# A nanobody against a YCII-related protein

The target is a YCII-related domain-containing protein from Chitinophaga, or possibly one domain of it. The site spans a helical face from D65 to Q79, a strand region from Q84 to P90, and loop residues including M1 to Y3, K17 and E81.

Target sequence: MNYGQPHGVLLFFNRGKNWSREDRMAYLAAQTAFYGQLQQQGKVLQTSRLVHEEGLFVSLSISSDTELCTILANDPAIQAEVSQVIHAVPVTF

Starting nanobody: QVQLVESGGGLVRTGGSLRLSCAASGSNSNILMAKWYRQAPGLQREWIATILGRGSVEYASSVEGRFTGSRENEETVYLYLNNLEPEDTAVYYCEVFITKKKTPYWGQGTQVTVSS

The predicted pose of the binder on its target:
């Protein structure tokens, strides 16, 4: 199964290459708000900041690779390279 | 402006190995997701692997265990083709989604030919 079919995906984030920037916490807060909006739309089932603050877990319901990539391309912490996806696990719900 | 170059194809005997490369160049060319496809003459394009993020890779069942995808750095991904068989003969393409871009980019393809 690839990411281009209707399914769930579990995303794990950690530090991106710009983690040391002074304004990183603003981007992490924006990232949390971004997935919070998606949760209100039913696209995110759960978001959890990991015990180590740089870590984030998001479970997504997606219909295609294009949707997944569009979501990730609009993630403000990914855009700023403060955060990156380190694991992505396709799942069924 | 982003350009993709696939390379590493060639002629190899059954049981051989090749390493394909997909490299993005240009400003802000960080790969978010890379997908490998192949297309043999007269057949539909077949998805074979997806690389997401730093190293998460999913494979089509037809190649699992024989092919290995990996990420070299933010701009380059590889596909290792092992234990090749004549049925693996195809043009191999990569499709990439770049960080900060909204559309995918495609390479020109690289020919893999496996002789018996």
């Amino acid at each position: 199964m690839n990411y281009g079919q209707p399914h769930g995906v579990l995303l794990f984030f950690n530090r991106g290459k710009n983690w040391s920037r002074e304004d990183r916490m603003a981007y992490l807060a924006a990232q949390t708000a971004f997935y919070g909006q998606l949760q209100q739309q039913g696209k995110v089932l759960q978001t959890s900041r990991l015990v180590h603050e740089e870590g984030l877990f998001v479970s997504l319901s997606i219909s295609s690779d294009t949707e997944l990539c569009t979501i990730l391309a609009n993630d403000p912490a990914i855009q700023a390279e403060v955060s990156q996806v380190i694991h992505a696990v396709p799942v069924t719900f | 402006q982003v350009q993709l170059v696939e390379s590493g194809g060639g002629l190899v005997r059954t049981g051989g190995s090749l390493r394909l490369s997909c490299a993005a160049s240009g400003s802000n060319s960080n790969i978010l997701m890379a997908k490998w496809y192949r297309q043999a003459p007269g057949l539909q394009r077949e998805w074979i692997a997806t690389i997401l993020g730093r190293g998460s890779v999913e494979y089509a069942s037809s190649v699992e265990g024989r092919f290995t995808g990996s990420r070299e750095n933010e701009e380059t991904v590889y596909l290792y083709l092992n234990n090749l068989e004549p049925e693996d003969t195809a043009v191999y393409y990569c499709e990439v989604f770049i960080t900060k871009k909204k559309t995918p980019y495609w390479g020109q393809g690289t020919q893999v030919t496996v002789s018996s």

Numbering is sequential along each chain, with no antibody scheme. Mutations are always in the nanobody, and the residues it touches are the target's. Nothing here is measured: every structure and outcome is a computed prediction.

## CDR2 at the strand and neighboring contacts

What does G55->V do, at a CDR2 glycine that only grazes the target's I86? The predicted effect is positive, and this variant becomes the running best. Valine packs against I86 and H87 and forms a backbone hydrogen bond with I86, probably tightening the loop's pairing with the strand.

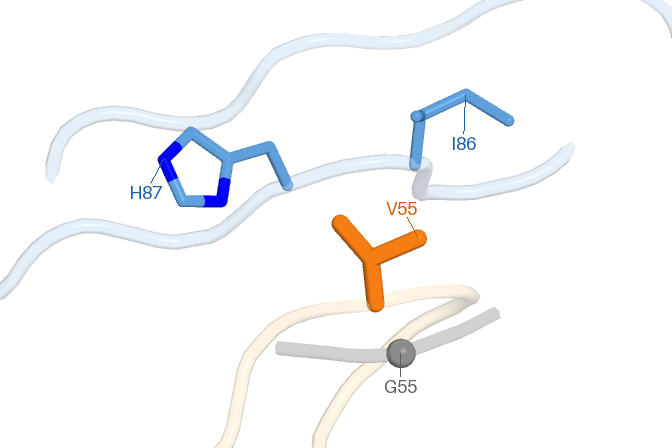
G55->V beside the target's I86 and H87, with the old side chain gray, the new one orange and target residues blue. Throughout, dashed lines are the polar contacts of just the one model drawn; the discussion ignores those that don't recur across predictions.

How about L32->R + R54->K? L32 in CDR1 rests on the target's C69 and L72, while R54 packs on I86 and bonds backbone to backbone with V85 and I86. The variant is a far poorer predicted binder, with no reliable placement. A charge on that nonpolar helix patch may be costly, though either mutation could be responsible.

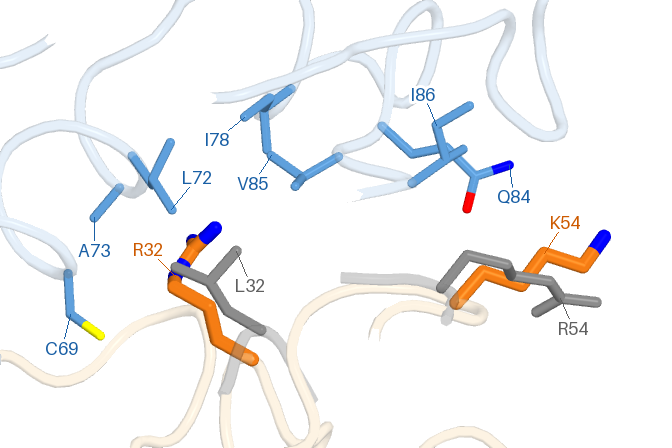
L32->R + R54->K near the target's C69, L72, V85 and I86.

Would L32->V + R54->W suit those same helix and strand contacts? The predicted effect is negative. V32 touches only L72, and W54 gains packing and a hydrogen bond at Q84 but loses the backbone bond to V85. Either loss could outweigh the gain.

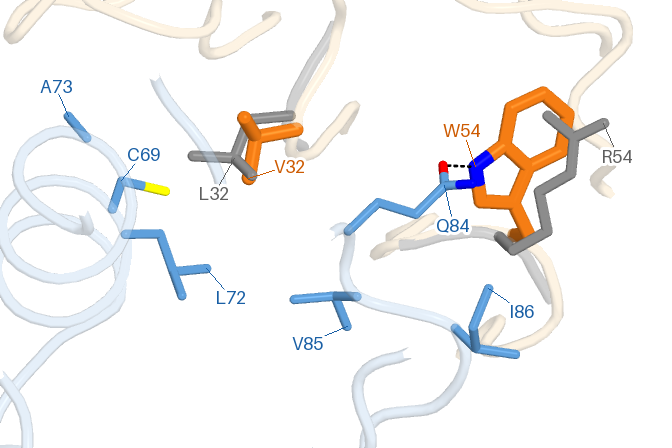
L32->V + R54->W with the target's C69, L72, Q84 and I86.

What follows from E58->R + F97->V, where E58 lies against the target's Y3 and P90, and F97 in CDR3 against C69? This is a poorer predicted binder. V97 still touches C69, and R58 forms a salt bridge with D65, but the nanobody's K35 loses its own. Positions 50, 52 and 58 also leave Y3, so the new bridge seems to come at the expense of existing contacts.

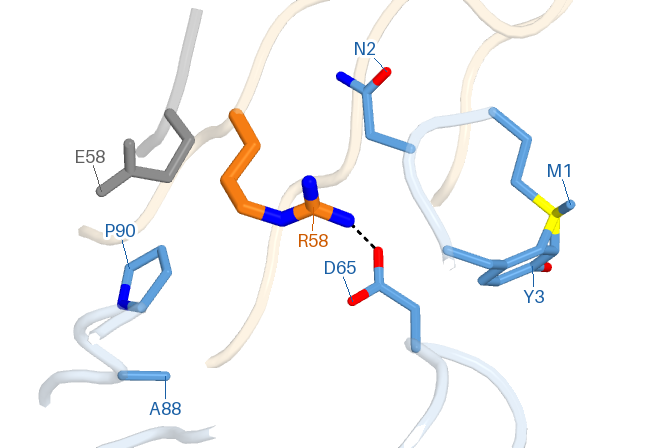
E58->R near the target's Y3, D65 and P90.

And S56->N + Y59->L? S56 hydrogen-bonds to the target's H87 and the backbone of A88, while Y59 brushes M1. The predicted effect is strongly negative. N56 keeps the A88 bond but only packs on H87, L59 has no lasting contact, and the nanobody's T50 and E58 lose Y3. CDR2 may have shifted, through either mutation.

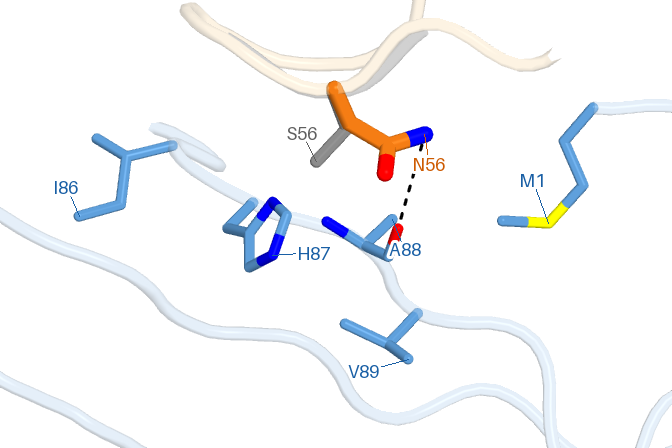
S56->N beside the target's H87 and A88.

## The helical face and the strand edge

What happens with M33->E + K101->L, given that M33 packs on the target's D65 and C69 and K101 hardly reaches A73? The pair gives a better predicted binder and is carried forward. E33 keeps C69 but puts a negative charge near D65, L101 makes no stable contact, and the nanobody's F97 gains A73. These contacts do not readily explain the improvement, and neither mutation can claim it alone.

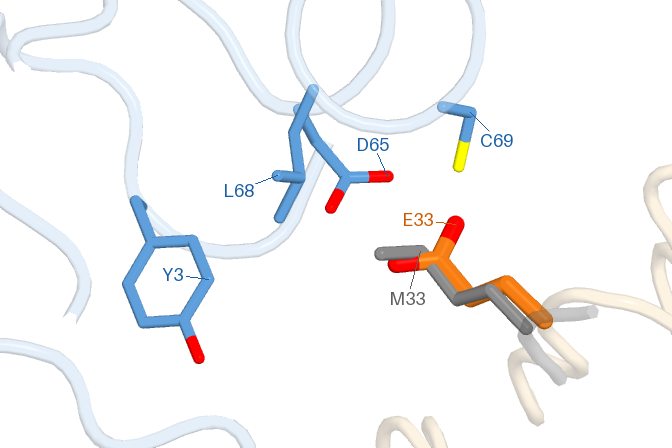
M33->E near the target's D65 and C69.

Where does L32->V + S56->Q lead, altering the leucine on the target's C69 and L72 and the serine bonded to A88's backbone? It leads to a much poorer predicted binder that has no dependable pose. Shortening one side chain and lengthening the other could each spoil the fit.

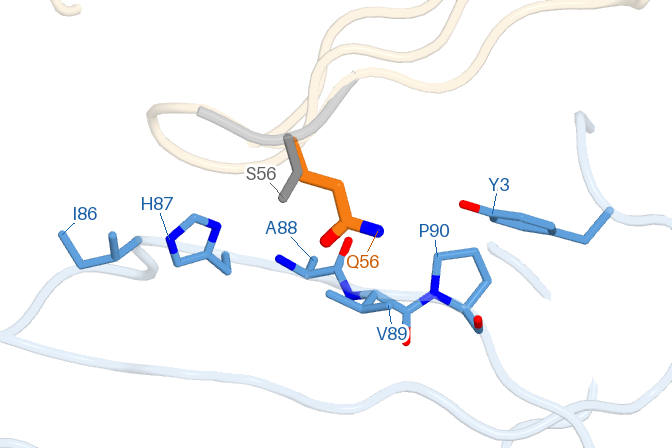
S56->Q near the target's H87 and A88, overlaid on the earlier design's pose.

What about L32->V alone, at that same C69 and L72 patch? The predicted effect is strongly negative, and the docking is uncertain. Valine is also hydrophobic, so leucine's reach and shape probably matter. The earlier variant with V32 and W54 did dock, so the cost seems to depend on the surrounding sequence.

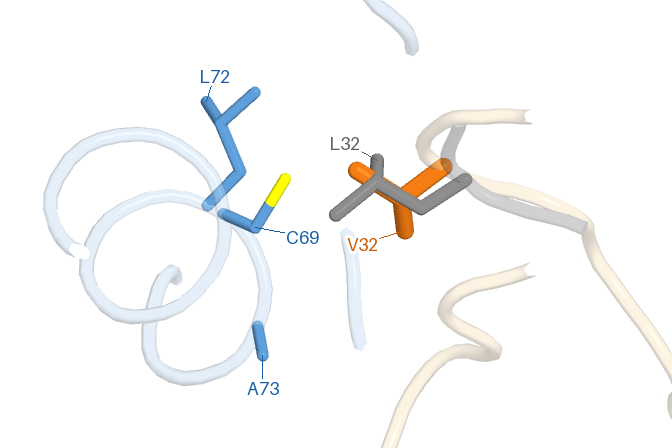
L32->V beside the target's C69, L72 and A73.

How does N30->Q + R54->Y fare? N30 hydrogen-bonds to the target's E81, and R54 holds V85 and I86. The result is a poorer predicted binder. Q30 merely packs on E81, and Y54, like tryptophan, gains Q84 while losing the V85 backbone bond. The salt bridge from framework E74 to the target's K17 also disappears, so several polar losses may add up.

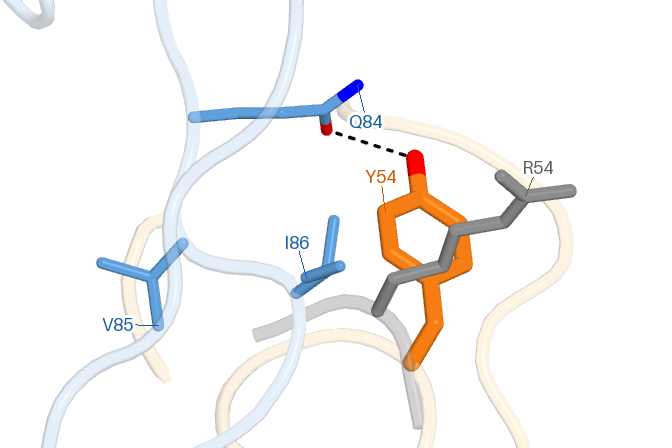
R54->Y with the target's Q84, V85 and I86.

What does F97->D do to a ring that now covers the target's C69 and A73? Its predicted effect is strongly negative, leaving no trustworthy pose. Aspartate probably offers too little packing and pays to shed water against these nonpolar residues.

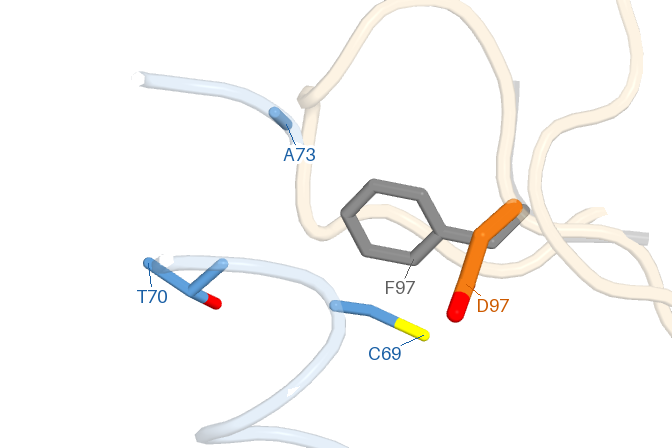
F97->D near the target's C69 and A73, overlaid on the earlier design's pose.

## Along CDR2 and across to the helix

What comes of G53->T, where glycine lightly touches the target's V85 and I86? A far poorer predicted binder results. Threonine packs on both, but the neighboring R54 loses both backbone hydrogen bonds. The added side chain seems to push the loop out of alignment with the strand.

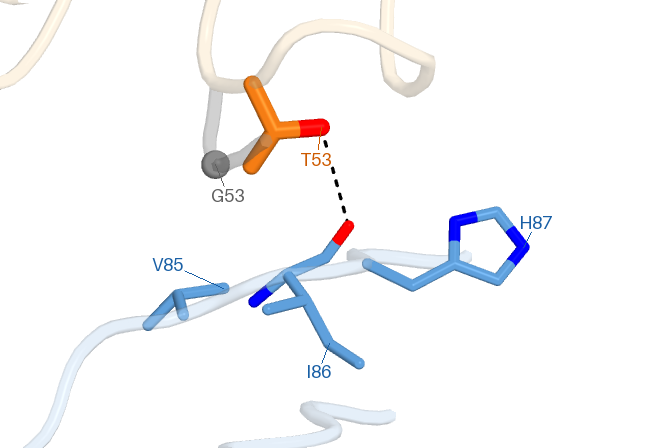
G53->T beside the target's V85 and I86.

Does E58->N matter, at a glutamate lying on the target's Y3 and P90? The predicted effect is negative. Asparagine keeps both contacts, while the nanobody's R54 loses its backbone bond to I86. The local contacts do not explain this, though glutamate's length or charge may help position CDR2.

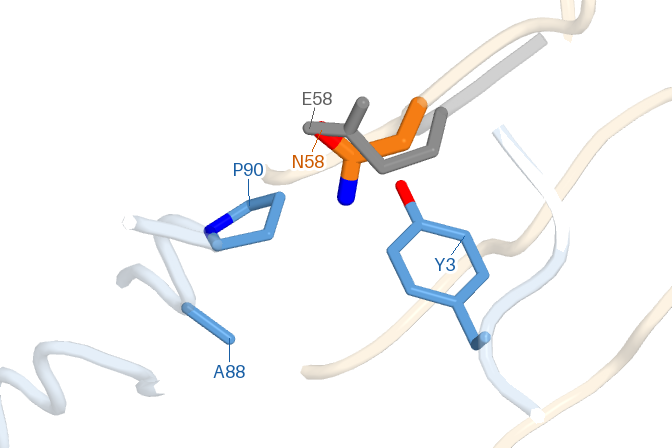
E58->N near the target's Y3 and P90.

How does the helical face respond to L32->F + T99->M? L32 sits on the target's C69 and L72, and T99 skims A73 and I78. This variant is a much poorer predicted binder and cannot be placed with confidence. Both side chains grow, so crowding is plausible at either position.

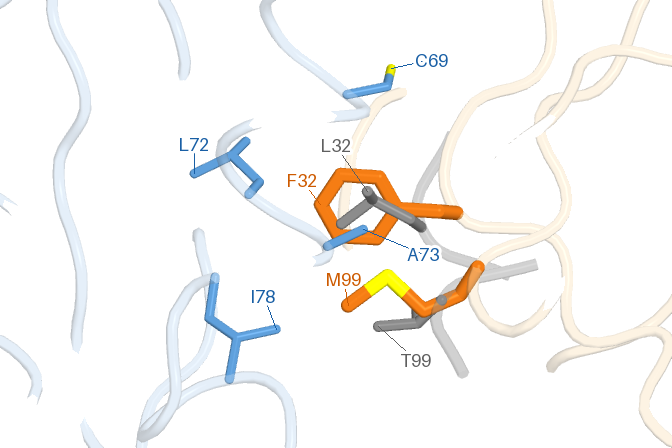
L32->F + T99->M near the target's C69, L72, A73 and I78.

What of S56->K, replacing the serine that packs on the target's A88 and bonds to its backbone? The predicted effect is strongly negative, with no reliable docking. All three larger residues tried here occur in much poorer predicted binders, suggesting a tight space suited to a small hydroxyl, although only lysine is tested alone.

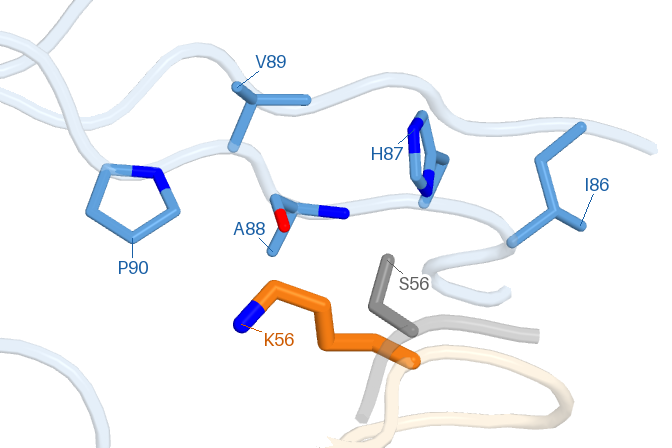
S56->K beside the target's H87 and A88.

And G53->D, at the glycine just touching the target's V85 and I86? It makes a far poorer predicted binder, whose position is uncertain. Since neutral threonine also fares badly, the likely problem is limited room or a need for glycine's backbone flexibility.

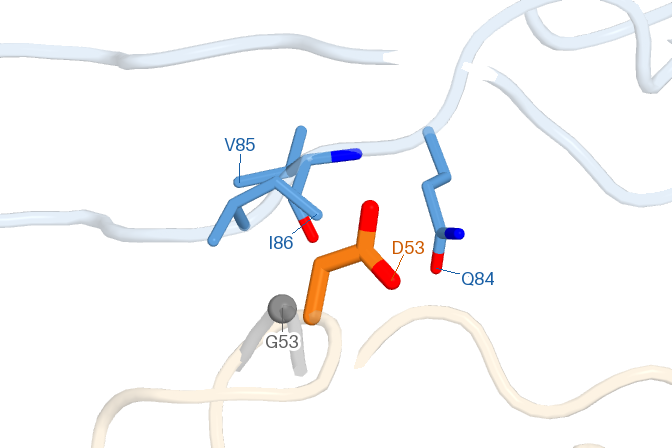
G53->D near the target's V85 and I86, overlaid on the earlier design's pose.

## CDR1 and CDR3 around the helices

What is the effect of K35->I + K100->V? K35 forms a salt bridge with the target's D65, and K100 hydrogen-bonds to the backbone of Q79. The predicted effect is strongly negative, and no convincing pose emerges. Neither new side chain can make such polar bonds, and either loss might be decisive.

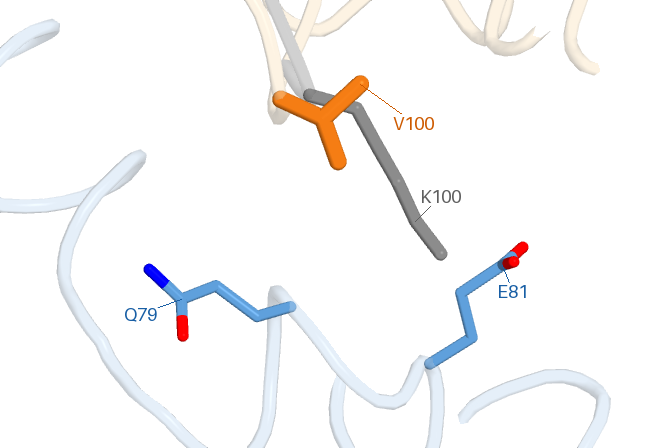
K100->V near the target's Q79 and E81, overlaid on the earlier design's pose.

What about E33->M + P104->W, where E33 touches the target's C69 close to D65 and P104 in CDR3 has no regular partner? This better predicted binder becomes the running best. M33 packs on Y3, D65 and C69, and the like-charge pairing is gone. W104 packs on D65 and C69 and hydrogen-bonds to T66, so both mutations could contribute.

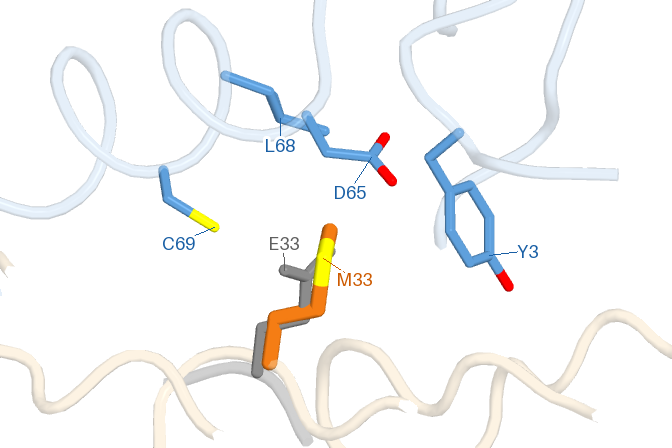
E33->M with the target's Y3, D65 and C69.

What does W104->P reveal, changing only the residue that meets the target's D65, T66 and C69? The predicted effect is negative, so tryptophan stays. Proline makes no steady contact, and the nanobody also loses M33's packing on Y3, T50's bond to N2 and E74's bridge to K17. This isolates a contribution from tryptophan, probably through its broad ring and hydrogen-bonding NH.

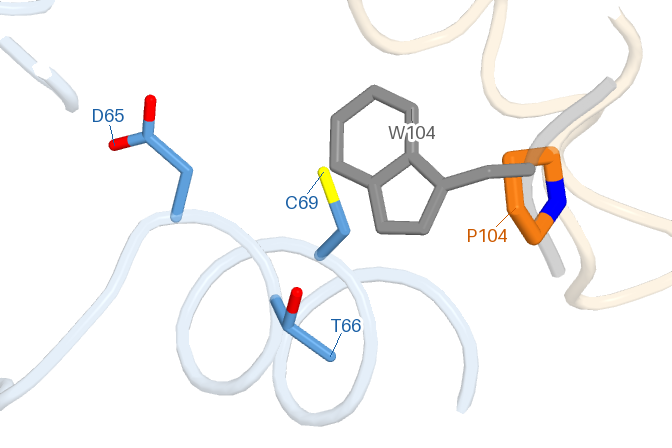
W104->P beside the target's D65, T66 and C69.

How does V57->Y + F97->W compare, with V57 scarcely touching the target's Y3 and F97 on C69? It is a poorer predicted binder. Y57 finds no lasting partner, while W97 adds T70 and the nanobody's K100 gains a salt bridge with E81. R54 loses its backbone bond to I86, which may outweigh those gains.

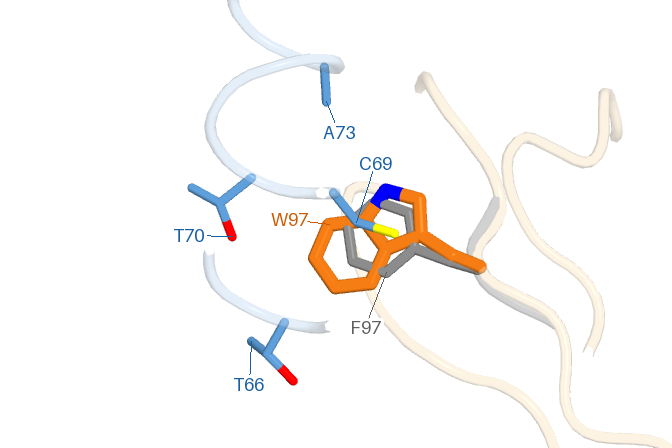
F97->W near the target's C69 and T70.

## The interface as a whole

The best design overall carries G55->V + K101->L + P104->W, with position 33 back at methionine. It is a far better predicted binder than the start, and its interface is modelled with confidence.

Its sequence: QVQLVESGGGLVRTGGSLRLSCAASGSNSNILMAKWYRQAPGLQREWIATILGRVSVEYASSVEGRFTGSRENEETVYLYLNNLEPEDTAVYYCEVFITKLKTWYWGQGTQVTVSS

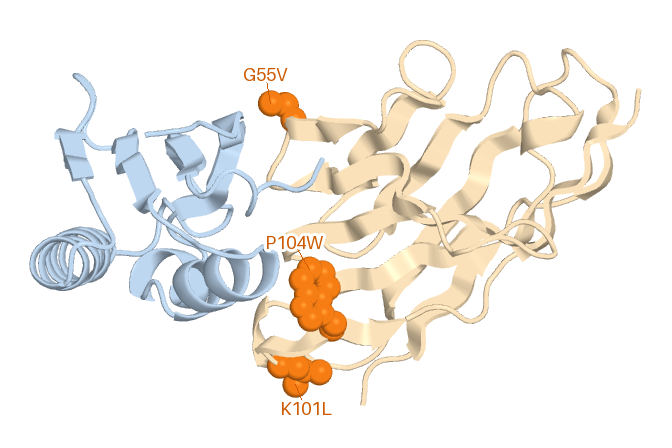
The final complex, with the target pale blue, the nanobody pale orange and side chains that differ from the start as orange spheres.

Along the target's strand, the predictions favor backbone pairing from nanobody positions 54 and 55 to V85 and I86, with glycine at 53, valine at 55 and a small serine at 56. R54 is preferred, though never changed alone, and glutamate suits position 58 against the target's Y3 and P90.

On the helical face, they favor nonpolar side chains of fitting size around the target's C69: leucine at 32, phenylalanine at 97 and tryptophan at 104, which also bonds to T66. The nanobody's K35 supplies a charge partner for D65, while the best design has methionine at 33, a position that also tolerates glutamate.

They disfavor larger residues at 53 and 56, shortening L32, placing an acid at 97, and gaining side-chain contacts at the cost of backbone hydrogen bonds to the strand.